User: What is the target, and where does the binder sit?

Expert: It is the ORF53 protein of a Betabaculovirus, possibly just one domain of it. The binder, a nanobody, lies across helices and loops that mix charged and hydrophobic side chains, making contact through CDR2 and CDR3. All structures and outcomes here are computed, not measured.

User: Here are the sequences, each numbered sequentially, without an antibody scheme.

Target: MKYNREQLFRLWNSVPYREFRHWAFVKDNGTWLHSDSKYSTKQTFATFEEFYNFVCGLQAKDIHVKQTIMGGREWIIDVDHSDTESEIIELKNVIAHCFFKNFFGNSCTKIMFSGNRGLHVWLNSDDFDMDTSAKKRLYYLKCVFQKLPKRLNYNLLRDKSIGKHFFNVFENEYVKRQIAKLYPNIKMSNKDALLKEFFPNVDAQVFGSKKQIRAPYSYNSKGDKYSTDHIIPYDELPHFRDGVFQQQPKN

Starting nanobody: QVQLQESGGGLVQAGGSLRLSCAASGRIFGINQMGWYRQAPGKERELVATIKETDIIRYADSVRGRFTIARDNAKNTVYLQMNSLNPEDTAVYYCNARREYWGTSIREDYWGQGTQVTVSS

Predicted complex (target, then binder):
């Protein structure tokens, strides 16, 4: 059994519309069970106790959420990396986290470590309609994230542009230190190299579909780790004090 | 559709040096990373060194300071200079070429057949 009761309670309470959506599970033998298939004894779960008993009886490993019964699914950004080095992966996850939080602001409701290498970023359904078609989601992905100019003029970036929000991340002292440590040959003035190395790689099938997505806090059998809240490693918050922005440390 | 031709492997005494070469040919447009991986018997394939079109270089910790990767753009060839070899460096060394589409999770990997490096004590 991959979960204790407290883990499943946290997972259950983390899922929006949890009583009114379908689920998918990976069983101990690696096969899938979809709750909306004819092979499942339950389509939805009205209570945590029903969900808990079902998961325990199934001996489920990976837990995913599917569309609501009305056919909607949240907008989800699935970030992955080709790297195998844990420190590089963590640095890229911190950069992606900061970027998505800067760019989406309050529309970003959850940023989860996937339990493998990357992140799952959940967007607010009030701002990003769950009924939006796959075609429109893919259009947004292509036009917003994949249309940055091949030759980016850093000095001409518009305020609030995707490029500006991305490059602001490299003003963070943790990010600077980790790049100096892990990438000693990269110059911070080489914006093309920074963009190509660190701009988040987003899975278009997850973004542009209503396929199942990993529930927050689910075990991930691919990474042999649990999905967790992704936390930026700060020692302090020098830009906030008493609800007011403070002057940044001297440049 | 990318062909990778490795050369330069062989048998060498501990403390010695070897230089591996990998020439890329075929549909090489868009290749933005090349590098070397190795696989010892009973172990998983591991990264040794990579070099990107942006000149970002990465080394495995076990080879840092001993191995040097370099690229000749005119020949579409990557080299691995291996110095101060020890028996733990014994493995099949594979050339890799990668095409990554930035901003996406799409990537294509191409592999050579491998070249044996054996370091005797």
């Amino acid at each position: 059994m991959k979960y204790n009761r407290e883990q499943l309670f946290r997972l259950w309470n983390s899922v929006p519309y949890r009583e009114f959506r379908h689920w998918a599970f990976v069983k101990d033998n690696g096969t899938w069970l979809h709750s909306d298939s004819k092979y499942s004894t339950k389509q939805t779960f009205a209570t945590f106790e029903e969900f808990y008993n079902f998961v325990c009886g199934l001996q489920a490993k990976d837990i995913h959420v599917k569309q609501t019964i009305m056919g909607g699914r949240e907008w989800i950004i699935d970030v992955d990396h080709s790297d195998t080095e844990s420190e590089i992966i963590e640095l890229k996850n911190v950069i992606a986290h900061c970027f998505f939080k800067n760019f989406f602001g309050n529309s970003c409701t959850k940023i989860m470590f996937s339990g493998n290498r990357g992140l799952h970023v959940w967007l607010n359904s009030d701002d990003f309609d769950m009924d939006t078609s796959a075609k429109k989601r893919l259009y947004y992905l292509k036009c917003v994230f994949q249309k940055l100019p091949k030759r980016l003029n850093y000095n001409l970036l518009r305020d609030k542009s995707i490029g500006k929000h991305f490059f602001n991340v490299f003003e963070n002292e943790y990010v600077k230190r980790q790049i100096a440590k892990l990438y000693p040959n990269i110059k911070m003035s080489n914006k093309d190299a920074l963009l190509k190395e660190f701009f988040p790689n987003v899975d278009a099938q997850v973004f542009g579909s209503k396929k199942q997505i990993r529930a927050p806090y689910s075990y991930n059998s691919k990474g042999d780790k649990y999905s967790t809240d992704h936390i930026i490693p700060y020692d302090e918050l020098p830009h906030f004090r008493d609800g007011v922005f403070q002057q940044q440390p001297k440049n | 559709q990318v062909q990778l031709q490795e050369s330069g492997g062989g048998l060498v005494q501990a403390g010695g040096s070897l230089r591996l070469s990998c020439a890329a040919s075929g549909r090489i447009f868009g290749i933005n990373q090349m590098g070397w991986y190795r696989q010892a018997p009973g172990k998983e394939r591991e990264l040794v060194a990579t070099i990107k079109e942006t000149d970002i270089i990465r080394y495995a910790d076990s080879v840092r300071g001993r191995f040097t990767i370099a690229r000749d753009n005119a020949k579409n060839t990557v080299y691995l200079q291996m110095n101060s070899l020890n028996p733990e460096d014994t493995a099949v060394y594979y050339c890799n070429a990668r095409r990554e589409y930035w901003g996406t999770s799409i990537r294509e990997d191409y592999w050579g057949q491998g070249t044996q490096v054996t370091v005797s004590s």

The first candidate is Lys52Ser/Ser105Thr. In CDR2, Lys52 forms a salt bridge with target Glu197, near the like-charged target Lys92. In CDR3, Ser105 pairs backbones with target Val202 and touches Asp203. How does it compare?

Expert: It is a large predicted loss against the starting design, which remains the reference, meaning the best so far. No reliable binding arrangement emerges. The missing charge or threonine's extra branch could be responsible.

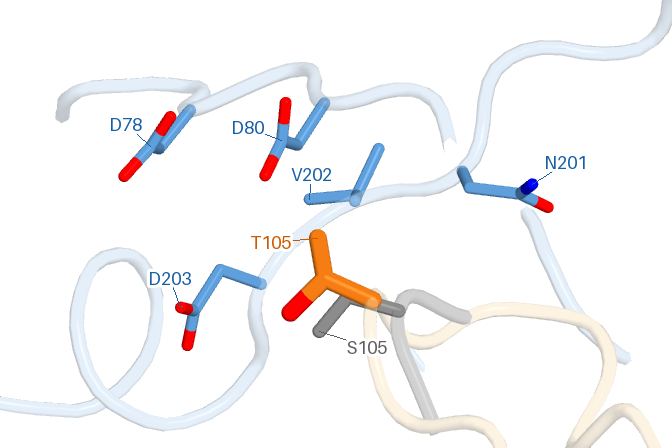
Ser105Thr near target Asp80, Asn201, Val202 and Asp203, with the old side chain gray, the new one orange and the target blue. Each close-up shows one of several predicted models, with close polar atoms joined by dashes; some don't hold up in repeat predictions, and the text doesn't count them.

User: What about Arg58Lys in CDR2? The arginine only grazes target Glu85, Ile88 and Tyr183.

Expert: The score is essentially unchanged, so Arg58 stays. Lysine forms salt bridges with target Asp83 and Glu85, while binder Glu100 loses its hydrogen bond to target Ser82, perhaps an even trade.

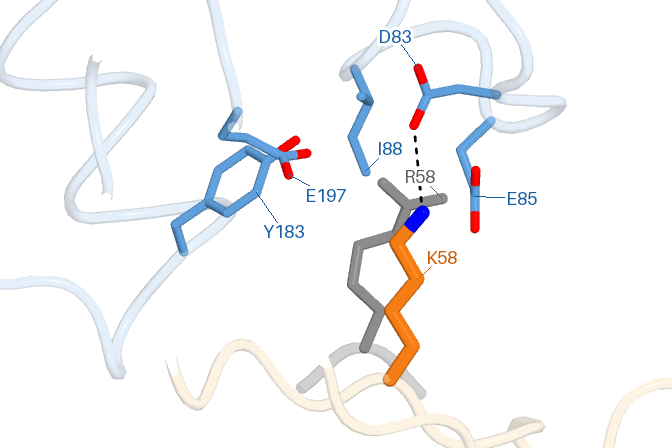
Arg58Lys with target Asp83, Glu85, Ile88 and Tyr183.

User: And Ile56Asn/Arg107His? Ile56, in CDR2, rests against target Tyr183, Ile186 and Glu197, and Arg107, in CDR3, against target Ser82.

Expert: This candidate is far less likely to bind, by the model, and is dropped. Its placement is uncertain. Polar asparagine may suit that partly hydrophobic patch poorly, but two swaps are involved.

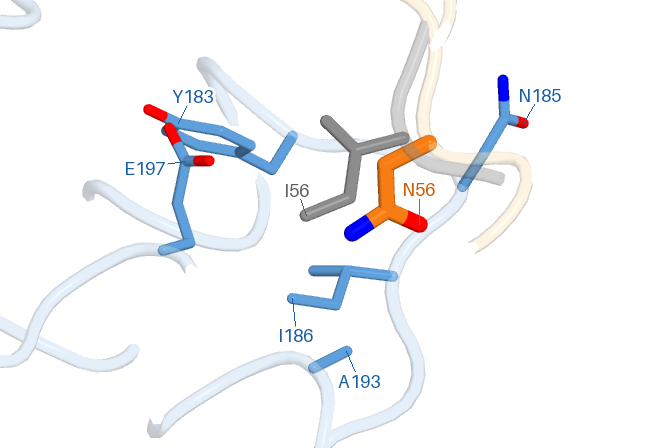
Ile56Asn with target Tyr183, Ile186, Ala193 and Glu197.

User: Thr54, in CDR2, lies against target Ala193 and Lys196. What does Thr54Lys do?

Expert: It brings a large predicted gain and becomes the reference. Lys54 has no lasting target contact, so its own interactions do not explain this. Elsewhere, binder Leu47 meets target Glu85, binder Tyr59 meets Pro184, and binder Arg64 hydrogen-bonds to the Lys181 backbone, while CDR3 loses some contacts. The nanobody may be seated differently.

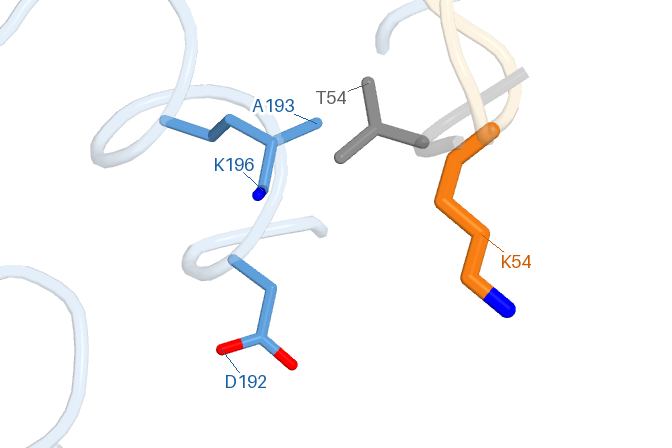
Thr54Lys with target Asp192, Ala193 and Lys196.

User: Ser105 now touches target Asp80. How does Ser105Asn fare?

Expert: It is about as likely to bind, by the model, so serine stays. Asparagine keeps that contact and adds a hydrogen bond to Asp80, suggesting that another small polar residue is tolerated.

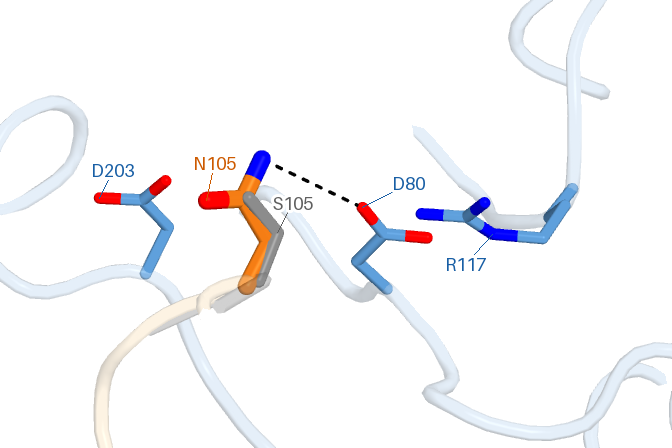
Ser105Asn with target Asp80, Arg117 and Asp203.

User: What of Thr104Leu in CDR3, where threonine makes a backbone hydrogen bond with target Asn201?

Expert: It is inferior by the score and is not kept. The bond disappears and leucine finds no stable partner, possibly because the loop sits differently.

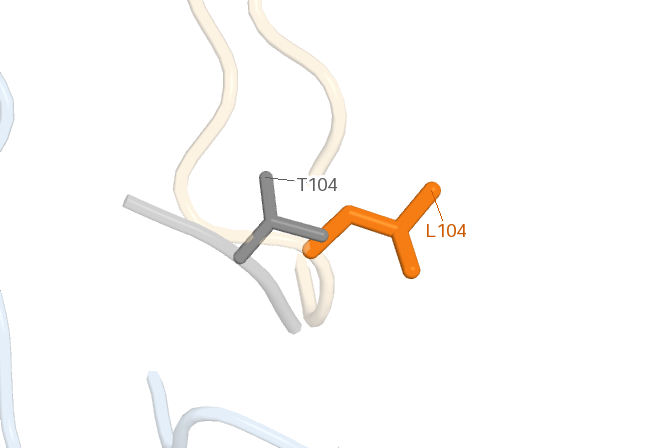
Thr104Leu, with no target residue near enough to be drawn.

User: And Trp102Phe/Thr104Leu together? Trp102, in CDR3, lies against target Gln146, Pro149, Phe199 and Asn201, and Thr104 has its bond to Asn201.

Expert: The pair is expected to be a stronger binder and becomes the reference. Phe102 contacts target Gln146, Pro149, Leu195 and Phe199, and Leu104 reaches Gln146. Binder Gly103 pairs backbones with target Val202, and binder Arg98 hydrogen-bonds to target Ser82. Since Thr104Leu alone is a predicted loss, the smaller ring probably makes the difference by fitting this hydrophobic patch better, though it may need the leucine too.

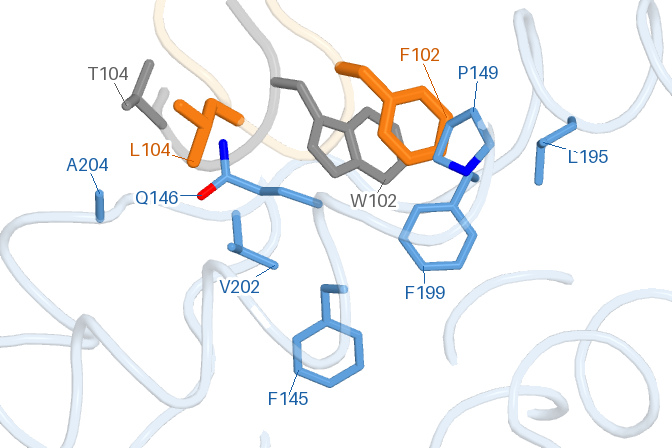
Trp102Phe/Thr104Leu with target Phe145, Gln146, Pro149, Leu195 and Phe199.

User: Ser105 now touches target Asn201 and hydrogen-bonds to the Val202 backbone. What happens with Ser105Met?

Expert: By the score it is far inferior, so the reference stands. Methionine touches target Asp80, Asn201, Val202 and Asp203, but the hydrogen bonds vanish, and binder Phe102 leaves Pro149. A long nonpolar chain probably disturbs the backbone pairing.

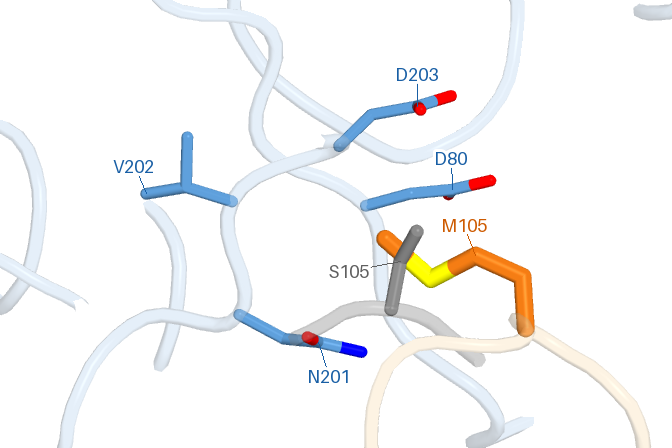
Ser105Met with target Asp80, Asn201, Val202 and Asp203.

User: Arg58 now forms salt bridges with target Asp83 and Glu85 and lies against Ile88 and Tyr183, near Lys92. How about Arg58Asn?

Expert: That is a large predicted loss, and it is set aside. The model cannot place the nanobody reliably. Short, neutral asparagine presumably cannot replace the salt bridges.

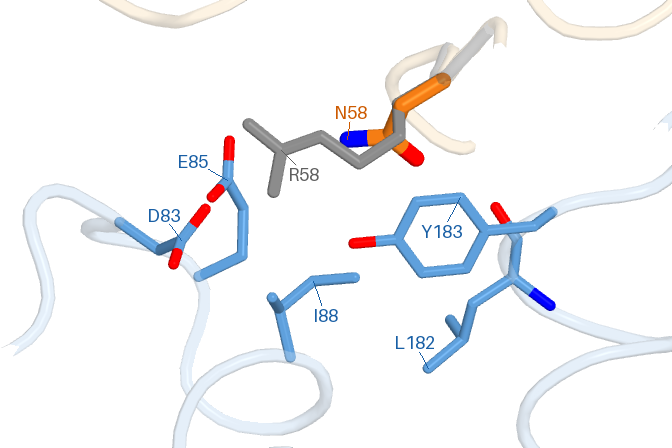
Arg58Asn with target Asp83, Glu85, Ile88 and Tyr183.

User: And Arg58Thr, replacing the same contacts?

Expert: It is expected to be a much weaker binder, so Arg58 stays. Again the placement is uncertain, plausibly because threonine lacks both charge and reach.

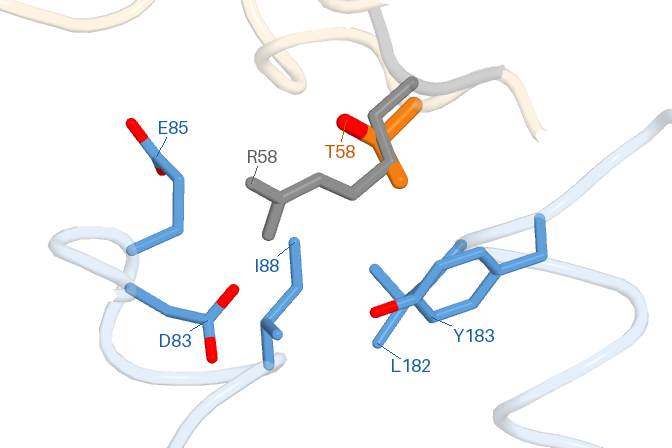
Arg58Thr with target Asp83, Glu85, Ile88 and Tyr183.

User: What about Arg58Lys in this reference, where arginine holds those salt bridges?

Expert: It is far inferior by the score and is discarded. Lysine keeps both salt bridges and the contacts with target Ile88 and Tyr183, though binder Ser105 loses a hydrogen bond to Val202. The contacts hardly explain so large a drop. Arginine's broad, flat tip may matter once it is fully engaged, as it is not in the starting design.

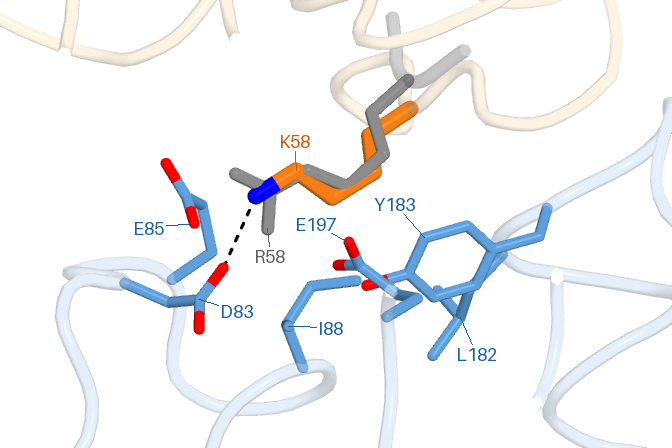
Arg58Lys with target Asp83, Glu85, Ile88, Leu182 and Tyr183.

User: Consider Arg58Tyr/Phe102Glu. Arg58 holds the acidic pair, and Phe102 covers target Gln146, Pro149, Leu195 and Phe199. What results?

Expert: A large predicted loss, leaving the reference in place. The nanobody shifts. Tyr58 touches target Glu85, Ile88 and Leu182 without salt bridges, and Glu102 makes no lasting contact. Removing a charge from an acidic patch and bringing one to a hydrophobic patch could each hurt.

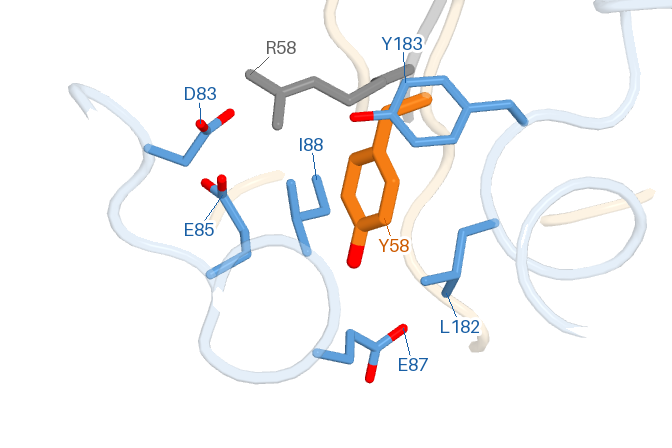
Arg58Tyr with target Asp83, Glu85, Ile88 and Leu182.

User: Glu100, in CDR3, only brushes target Ser82. How does Glu100Tyr do?

Expert: By the model it is less likely to bind, so glutamate stays. Tyrosine touches target His81, Ser82 and Asn201 and hydrogen-bonds to Asn201. However, binder Ile56 leaves Ile186 and binder Arg98 loses its bond to Ser82, so the ring may displace more useful contacts.

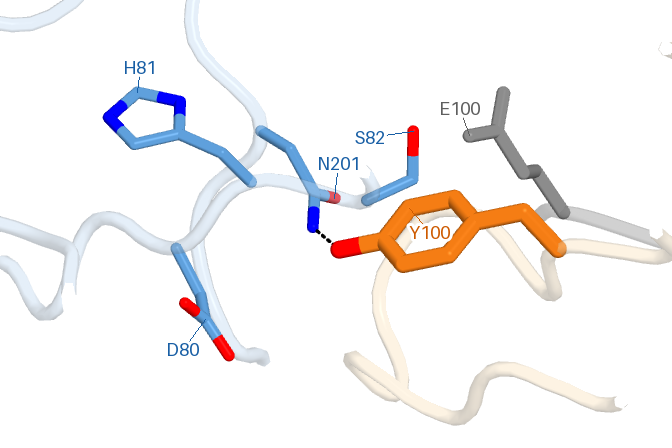
Glu100Tyr with target Asp80, His81, Ser82 and Asn201.

User: And Ser105Leu, where serine hydrogen-bonds to the target's Val202 backbone?

Expert: It is expected to bind much more weakly and is not kept. No dependable arrangement is found. Like methionine, leucine is probably too bulky and nonpolar here.

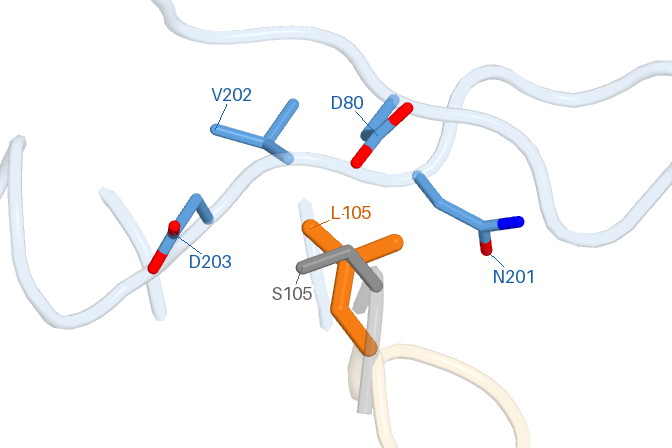
Ser105Leu with target Asp80, Asn201, Val202 and Asp203.

User: Ile56 now sits against target Ile186, Ala193 and Glu197. What does Ile56Trp do?

Expert: It is far inferior by the score, so isoleucine stays. The model settles on no clear placement. Tryptophan is hydrophobic too, but probably too large for the space.

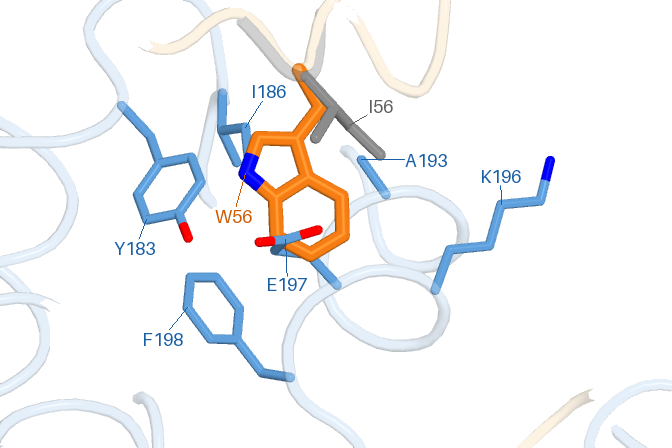
Ile56Trp with target Tyr183, Ile186, Ala193 and Glu197.

User: What about Arg107His alone? Arginine rests against target Ser82.

Expert: It is a predicted gain and becomes the reference. Histidine touches the same serine, so the contacts do not explain why. This points to Ile56Asn as the trouble in the earlier pair, although the background differs.

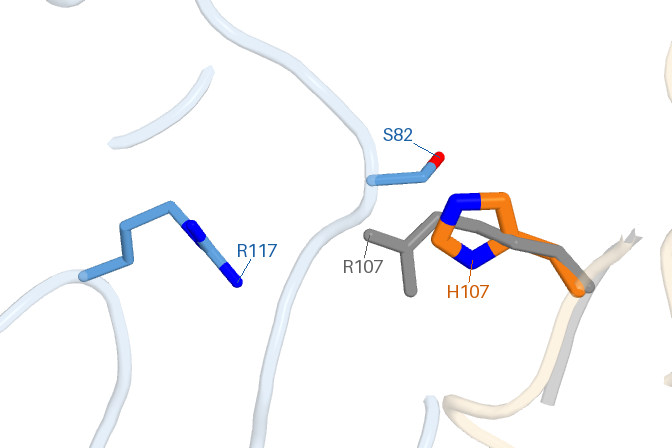
Arg107His with target Ser82 and Arg117.

User: Which design is best overall?

Expert: The one carrying Thr54Lys/Trp102Phe/Thr104Leu/Arg107His. It is far superior to the start by the score, and its interface is modelled with confidence.

Final nanobody: QVQLQESGGGLVQAGGSLRLSCAASGRIFGINQMGWYRQAPGKERELVATIKEKDIIRYADSVRGRFTIARDNAKNTVYLQMNSLNPEDTAVYYCNARREYFGLSIHEDYWGQGTQVTVSS

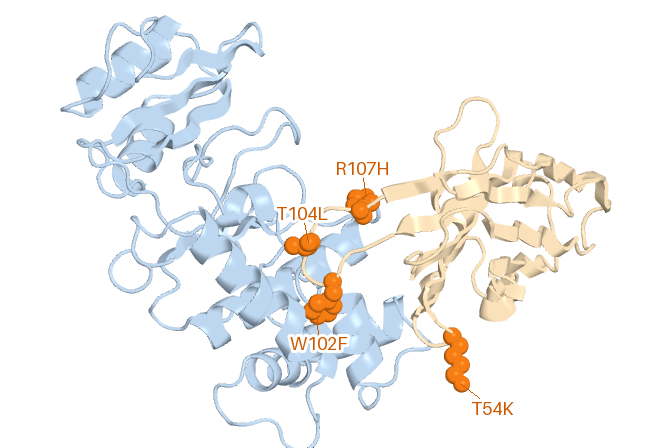
The whole final complex, with the target pale blue, the binder pale orange and the changed side chains as orange spheres.

User: So what does this target want from a binder?

Expert: In CDR2, the predictions favor arginine at 58, facing target Asp83 and Glu85, and a medium hydrophobic side chain at 56, against target Ile186 and Ala193. Binder Lys52 and Glu53 add salt bridges to target Glu197 and Lys196, though neither is tested alone. In CDR3, they favor phenylalanine at 102, paired with Leu104, over target Pro149, Leu195 and Phe199. They also favor a small polar residue at 105, where serine and Gly103 pair backbones with target Val202. Binder Lys54 and His107 are preferred for unclear reasons.

The predictions argue against replacing an engaged Arg58, even with lysine, and against tryptophan at 56, tyrosine at 100 or bulky nonpolar residues at 105. Asparagine at 56 and glutamate at 102 also look unfavorable, though each appears only alongside another swap.